A binder for this site, on a bacterial response regulatory domain-containing protein, faced a problem of mixed chemistry. Exposed methionine and leucine side chains offered nonpolar surface to bury, but they lay among charged and polar groups that give up water at a cost.

Target sequence: MPKVLLVEDDEMLHGMYTQKFKTQGYEVVSAYNGADGIKLAEAEHPDVILLDVIMPKMDGFVALKKLRKGSTTAKIPVILLTNLGQEEDVRKGRELGADDYFIKANHTPTEVVEKVKALLNK

Starting nanobody: EVQLVESGGRLVRTGGSLRLSCAASGSLSSIELVGWFRQAPGKEREVVALIFIRTDITWHADFVKGRFTISRDNAKNTVYLQMNSLKPEDTAVYYCAAREIGKSPNYWGQGTQVTVSS

Backbone model:
């Protein structure tokens, strides 16, 4: 069973994505901030990380940078989920090593799951 | 600060219909996302439906898909939950929640009780 680590502070979005991924046969590990996301990435060894950029305590860019430096987490695929759609923000995510970048308001949960499936089949 | 007021909850019979309203203070233009949650006695709160205000993209939980529809009326600053084919297991307090553009945490309403009798 593929394992998704969902790092998202918003209860509405967290519930939506969790429900969708579970019905698609994923195990979902939940973190509500970047620091817990890093800890759970190390502990749970997820197949993919969905990472929100705007979060309290530690934003997703900082969390991504730390994940890429960690020996056990550096190669885990990471998709950024964010409200930040400016070209500079997308470029920053790519430079920090994100595997993909989604603007949450523009995509259904089905589209996000399909992107994860495509990423994991590579 | 955004204030949300739910209304429309009442007692209905199995198979009945009901529309819940969530009125927001001020314009919905400052709101990124509105959702409906429900909480039955002794159970955890669960998300029912979401709408992204800017794009009108919606999502409905599988347990209500085909029966419930989230929508909005921008002119009235109101989000609705149309509930059809109601079942006793839909009995719960229903809450709306909203997130302002670029902000966290969510704002929550006080809840409205829906009771579905057999």
């Amino acid at each position: 069973m593929p394992k998704v680590l969902l790092v998202e502070d918003d209860e509405m979005l967290h519930g939506m994505y969790t429900q969708k991924f579970k019905t698609q046969g994923y195990e979902v590990v939940s973190a509500y901030n970047g620091a817990d996301g890093i800890k759970l990435a190390e502990a749970e060894h997820p197949d993919v990380i969905l990472l929100d950029v705007i979060m309290p305590k530690m934003d997703g860019f900082v969390a991504l940078k730390k994940l890429r430096k960690g020996s056990t987490t550096a190669k885990i695929p990471v998709i950024l989920l964010t409200n930040l759609g400016q070209e500079e923000d997308v470029r920053k995510g790519r430079e920090l090593g994100a595997d993909d970048y989604f603007i949450k308001a523009n995509h259904t949960p089905t589209e996000v799951v399909e992107k994860v499936k495509a990423l994991l089949n590579k | 600060e955004v204030q949300l007021v739910e209304s429309g909850g009442r007692l209905v019979r199995t198979g009945g219909s009901l529309r819940l309203s969530c009125a927001a203070s001020g314009s919905l233009s400052s709101i990124e996302l509105v959702g409906w949650f429900r909480q039955a006695p002794g159970k955890e709160r669960e998300v029912v439906a979401l709408i992204f205000i800017r794009t009108d993209i919606t999502w409905h939980a599988d347990f209500v898909k085909g029966r419930f529809t989230i929508s909005r009326d921008n002119a009235k600053n109101t989000v609705y939950l149309q509930m059809n084919s109601l079942k006793p297991e839909d009995t719960a307090v229903y809450y709306c929640a909203a997130r302002e553009i670029g902000k966290s945490p969510n704002y929550w309403g006080q809840g409205t009780q829906v009771t579905v009798s057999s």

All structures and binding outcomes here were computed, and none was measured. Numbering is sequential along each chain and follows no antibody scheme.

## Candidate 1: position 52

In the Phe52 to Leu variant, predicted recognition was far poorer than in the starting design. The CDR2 ring had rested against target Leu13, Lys104 and Ala105. With leucine, no reliable binding arrangement emerged, suggesting that the smaller side chain covered this surface inadequately.

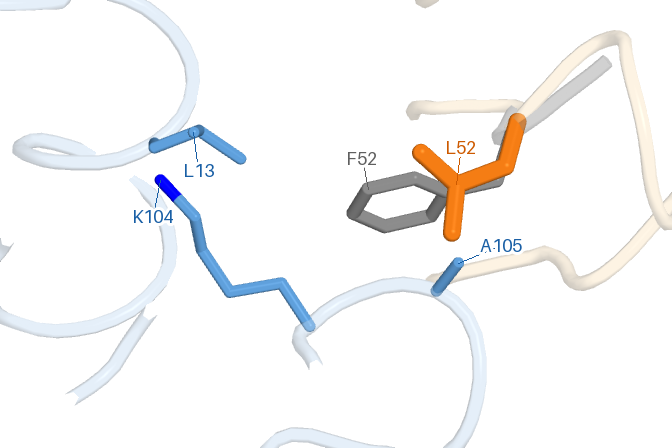
Phe52 to Leu near target Leu13, Lys104 and Ala105, with the old side chain gray, the new one orange and target residues blue. The close-ups each come from a single predicted structure, whose polar contacts are dashed; a bond that most other predictions lack is treated as absent in the text.

## Candidate 2: position 50

Consider Leu50 to Phe, which worsened modelled binding. This CDR2 leucine had touched target Met12 and Met16, and the ring reached Leu13 as well. However, contacts with target Pro109 and Asp10 were lost elsewhere, so the added bulk may have disturbed the surrounding fit.

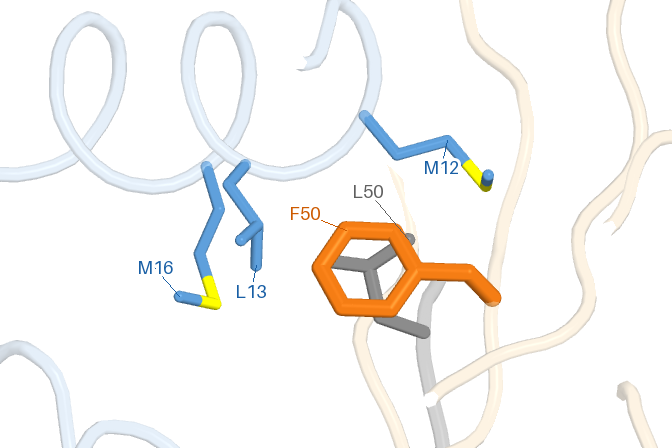
Leu50 to Phe beside target Met12, Leu13 and Met16.

## Candidate 3: positions 32, 55 and 106

Together, Glu32 to Asn, Thr55 to Tyr and Asn106 to Ile brought a large predicted regression. The original binder residues had hydrogen-bonded to target Asn83, the Ala105 backbone and Asp10, respectively. The variant could not be placed with confidence, and no single swap could be blamed.

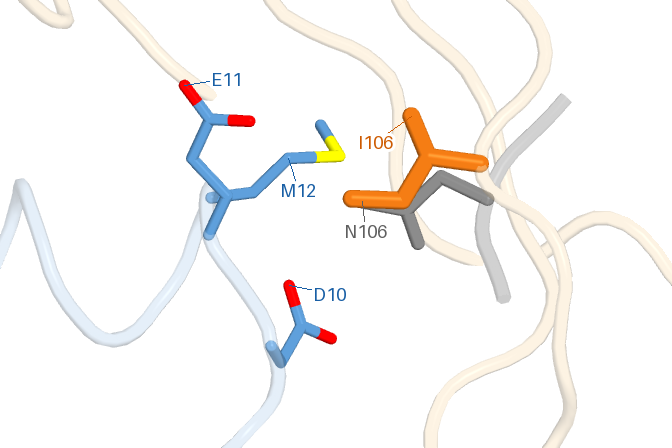
Binder Asn106 to Ile near target Asp10, Glu11 and Met12.

## Candidate 4: position 59

Put simply, Trp59 to Tyr was predicted to make the binder stick more tightly. This framework position kept its packing against target Met16, Gln19 and Pro109 and added a hydrogen bond to Gln19. Tyrosine plausibly suited this partly polar patch, although hydrogen bonds also changed elsewhere. The candidate became the running best.

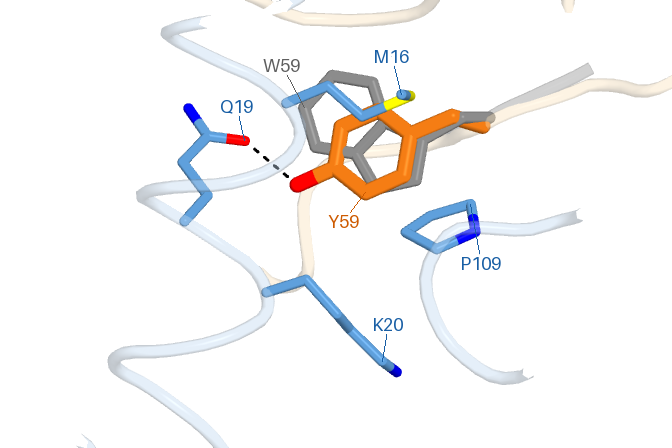
Trp59 to Tyr among target Met16, Gln19, Lys20 and Pro109.

## Candidate 5: position 57

Under Ile57 to Tyr, the modelled interface became weaker. The CDR2 isoleucine had lain along target Asn106, His107 and Thr108, whereas tyrosine met Thr108 and Pro109. Binder Phe52 and Thr55 both lost interactions with target Ala105, suggesting that the ring unsettled its neighbours.

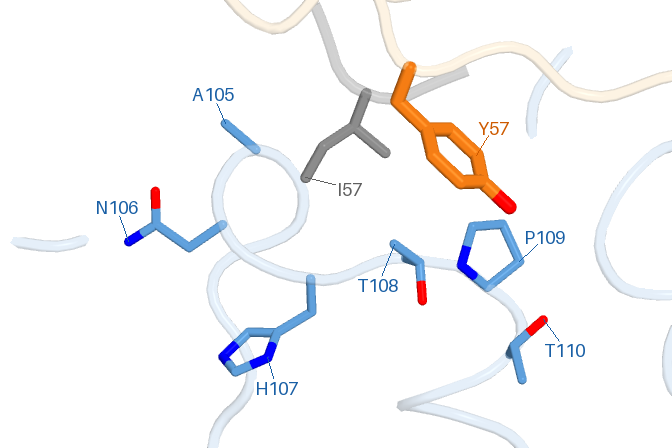
Ile57 to Tyr along target Ala105 through Thr110.

## Candidate 6: position 54

Introducing Arg54 to Asn increased predicted affinity. The CDR2 arginine had touched target Leu84, while asparagine had no lasting partner. The benefit may have been indirect, since binder Tyr59 now reached target Lys20 and binder Arg99 reached target Leu13. The swap was carried forward.

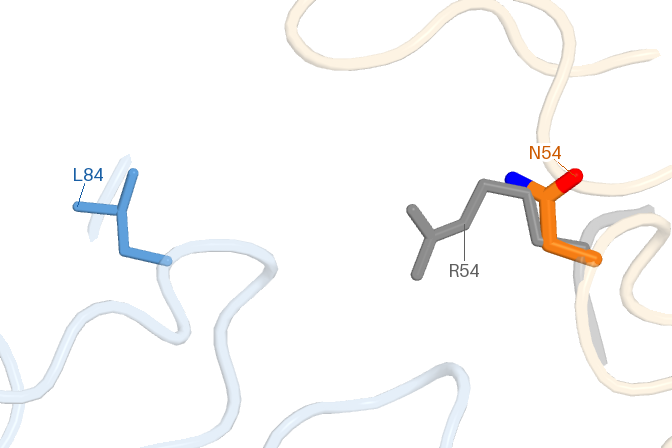
Arg54 to Asn near target Leu84.

## Candidate 7: positions 31, 33 and 57

In the variant combining Ile31 to Met, Leu33 to Phe and Ile57 to Met, predicted recognition improved over the running best. In CDR1, position 31 remained without a stable contact, while Phe33 covered target Met16 in addition to Met12 and Leu13. Binder Met57 kept target Thr108 and exchanged Asn106 and His107 for Glu111.

The nanobody shifted, bringing its Glu32 against target Lys104 and Ala105 and breaking the salt bridge from its Arg45 to target Glu11. Credit could not be divided among the swaps, and all three were kept.

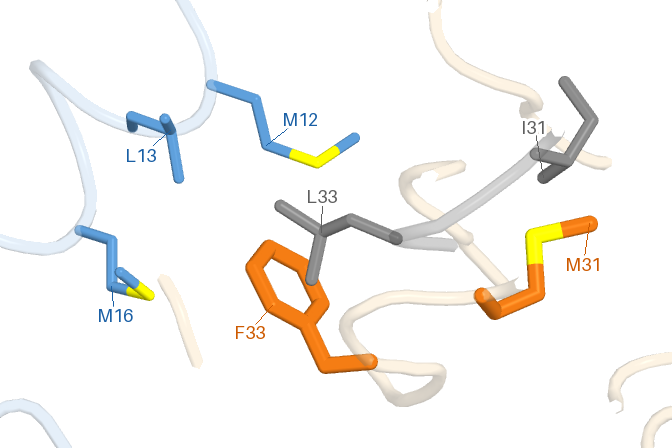
Leu33 to Phe and Ile31 to Met, with target Met12, Leu13 and Met16.

## Candidate 8: position 54

Consider the reversal Asn54 to Arg, which left predicted binding about the same. Both side chains only grazed target Ala105 and Asn106, so asparagine's earlier advantage apparently depended on its setting. The running best retained Asn54.

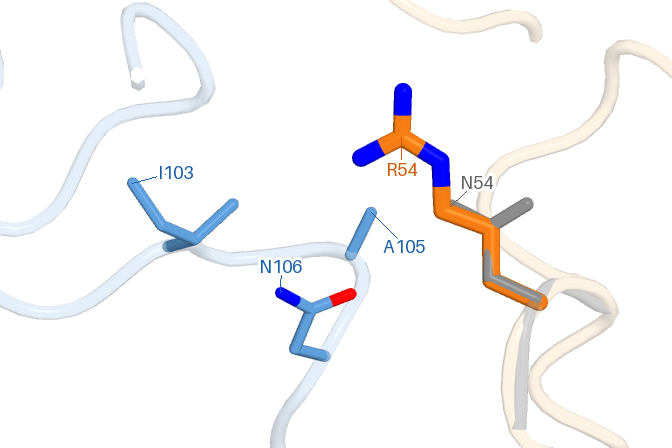
Asn54 to Arg near target Ile103, Ala105 and Asn106.

## Candidate 9: position 59

Tyr59 to Phe was a large computed regression from the running best. Tyrosine had lain against target Lys20, Thr108 and Pro109, whereas phenylalanine met Met16 and Pro109. The binder moved, and its Glu32 and Phe33 lost their recently acquired packing. The hydroxyl thus seemed important to the pose, although no hydrogen bond from it in the running best explained why.

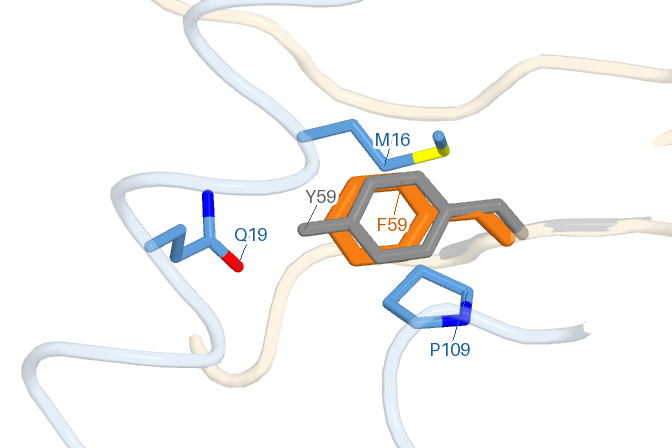
Tyr59 to Phe near target Met16, Gln19 and Pro109, with the old binder laid onto the new pose.

## Candidate 10: position 99

Arg99 to Asp was predicted to make the binder stick far less tightly. The CDR3 arginine had touched target Leu13 and formed a salt bridge with Asp10, despite the nearby positive charge of target Lys104. Aspartate gave no dependable pose, plausibly because it replaced attraction to Asp10 with repulsion.

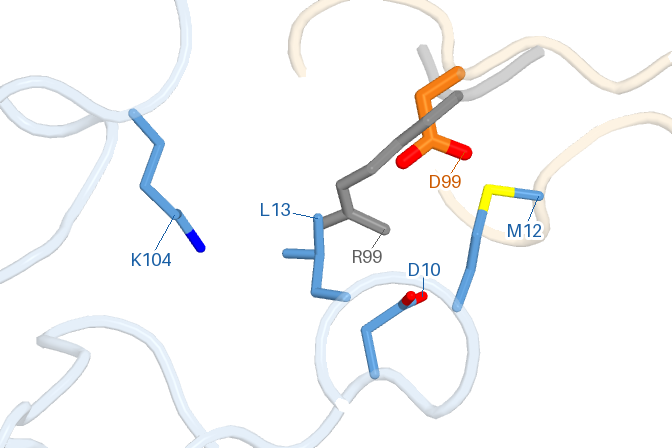
Arg99 to Asp near target Asp10, Leu13 and Lys104, with the variant laid onto the earlier pose.

## Candidate 11: position 59

Under Tyr59 to Trp, the predicted interface became much weaker. The indole gave up target Lys20 and Thr108 for Met16 and Gln19, keeping Pro109. The pose shifted and binder Phe33 left target Met16, suggesting that a larger ring could not stand in for the phenol.

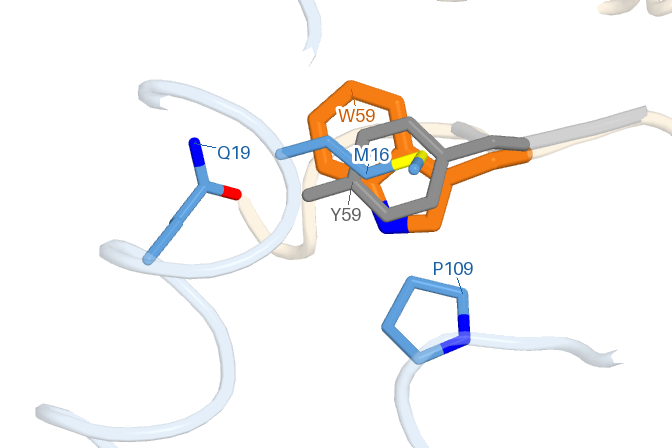
Tyr59 to Trp near target Met16, Gln19 and Pro109, with the old binder superimposed on the new pose.

## Candidate 12: position 52

Introducing Phe52 to Leu into the running best sharply decreased computed affinity. The ring now spanned target His107, Thr108 and Pro109, and leucine missed the proline. Aromatic faces pack well against proline, but the swap had also hurt in the starting pose, so broad coverage was the likelier common requirement.

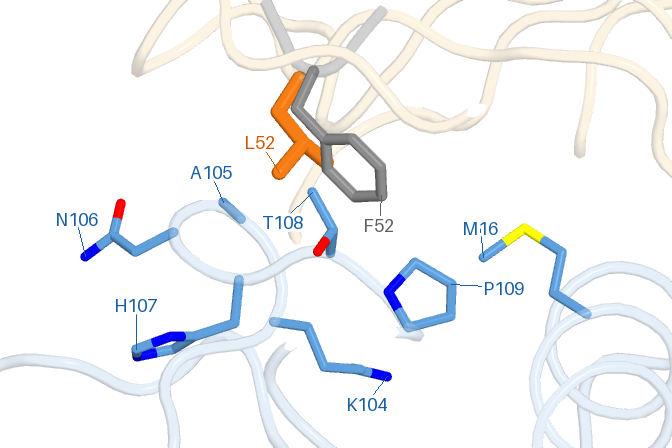
Phe52 to Leu with target Met16 and Lys104 through Pro109.

## Candidate 13: positions 57, 58 and 59

In the variant with Met57 to Val, Thr58 to Val and Tyr59 to Phe, predicted recognition was poorer. Position 57 traded target Glu111 for Ala105 and Asn106, position 58 still only brushed Thr108, and Phe59 lost target Lys20 and Thr108 as the binder moved. The decline was milder than with Phe59 alone, hinting that one or both valines partly compensated.

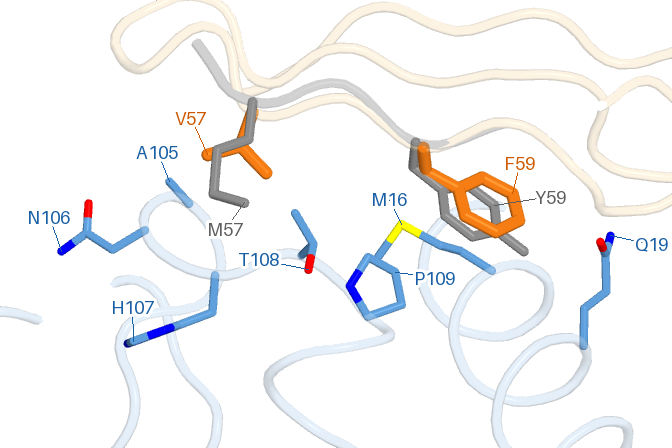
Tyr59 to Phe and Met57 to Val near target Met16, Gln19 and Ala105 through Pro109, with the old binder laid onto the new pose.

## Candidate 14: positions 57, 59 and 106

Consider Met57 to Arg, Tyr59 to Trp and Asn106 to His, which together greatly worsened modelled binding. Arg57 hydrogen-bonded to the target backbone at Ala105 and Asn106, and binder His106 preserved the bond to target Asp10. Yet Trp59 lost target Lys20 and Thr108 and the pose shifted, much as with that swap alone.

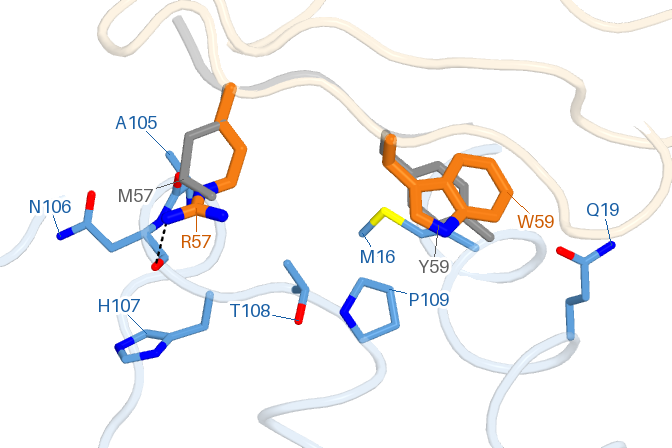
Tyr59 to Trp and Met57 to Arg near target Met16, Gln19 and Ala105 through Pro109, with the old binder laid onto the new pose.

## Candidate 15: positions 33, 59 and 106

Phe33 to Ala, Tyr59 to His and Asn106 to Tyr amounted to a steep predicted regression. Alanine surrendered target Leu13 and Met16 and scarcely reached Met12, while histidine lost target Lys20 in an altered pose. New hydrogen bonds from binder Tyr106 to the target backbone at Glu11 and Met12 apparently could not offset the combined losses.

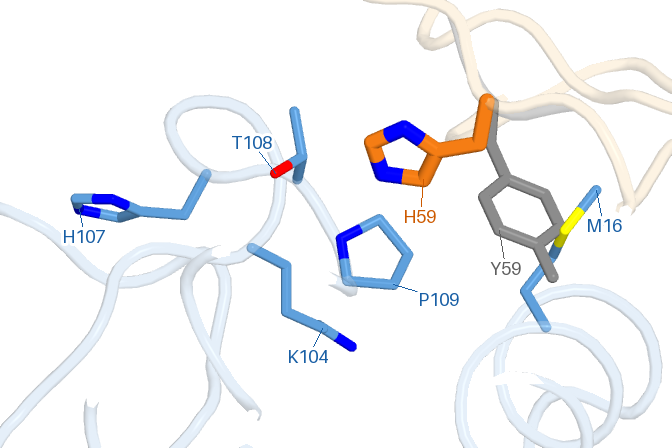
Tyr59 to His near target Met16, Thr108 and Pro109, with the old binder superimposed on the new pose.

## Candidate 16: position 59

Put simply, Tyr59 to Asn was predicted to loosen binding greatly. The small amide touched target Met16 and Pro109 but neither Lys20 nor Thr108, and the binder again shifted. Polarity without the ring seemed insufficient.

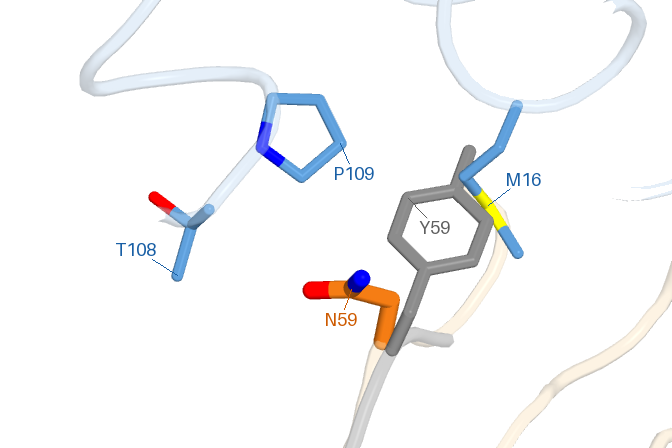
Tyr59 to Asn near target Met16, Thr108 and Pro109, with the old binder laid onto the new pose.

## What the predictions favored

Candidate 7 was the overall best, with a confidently modelled interface and far better predicted binding than the start. It carried Ile31 to Met, Leu33 to Phe, Arg54 to Asn, Ile57 to Met and Trp59 to Tyr.

Final sequence: EVQLVESGGRLVRTGGSLRLSCAASGSLSSMEFVGWFRQAPGKEREVVALIFINTDMTYHADFVKGRFTISRDNAKNTVYLQMNSLKPEDTAVYYCAAREIGKSPNYWGQGTQVTVSS

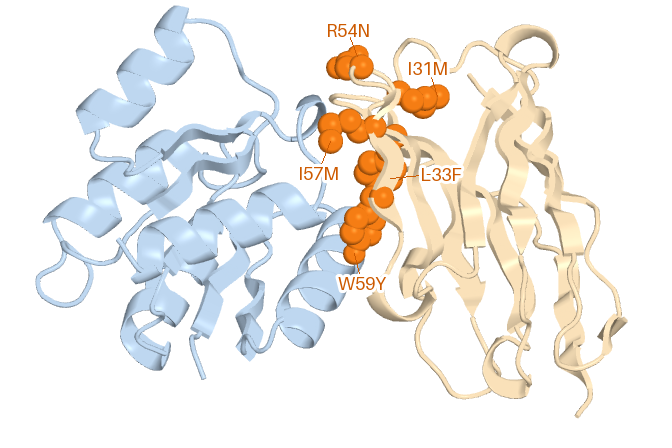
The final complex, with the target pale blue, the binder pale orange and side chains that differ from the start as orange spheres.

The predictions most clearly favored three binder side chains: tyrosine at 59 against target Lys20, Thr108 and Pro109, a phenylalanine ring at 52 over target His107 through Pro109, and arginine at 99 opposite target Asp10. Binder Phe33 and Leu50 shared the nonpolar patch of target Met12, Leu13 and Met16, and flexible Met57 reached target Thr108 and Glu111, although Phe33 and Met57 were never tested singly. Binder Glu32 and Asn106 supplied hydrogen bonds, while position 54 accepted asparagine or arginine in the final pose.

The predictions argued against shrinking position 52, placing bulky rings at 50 or 57, putting negative charge at 99, and every tested replacement for Tyr59. They favored preserving the fit of the whole interface over adding contacts at any one position.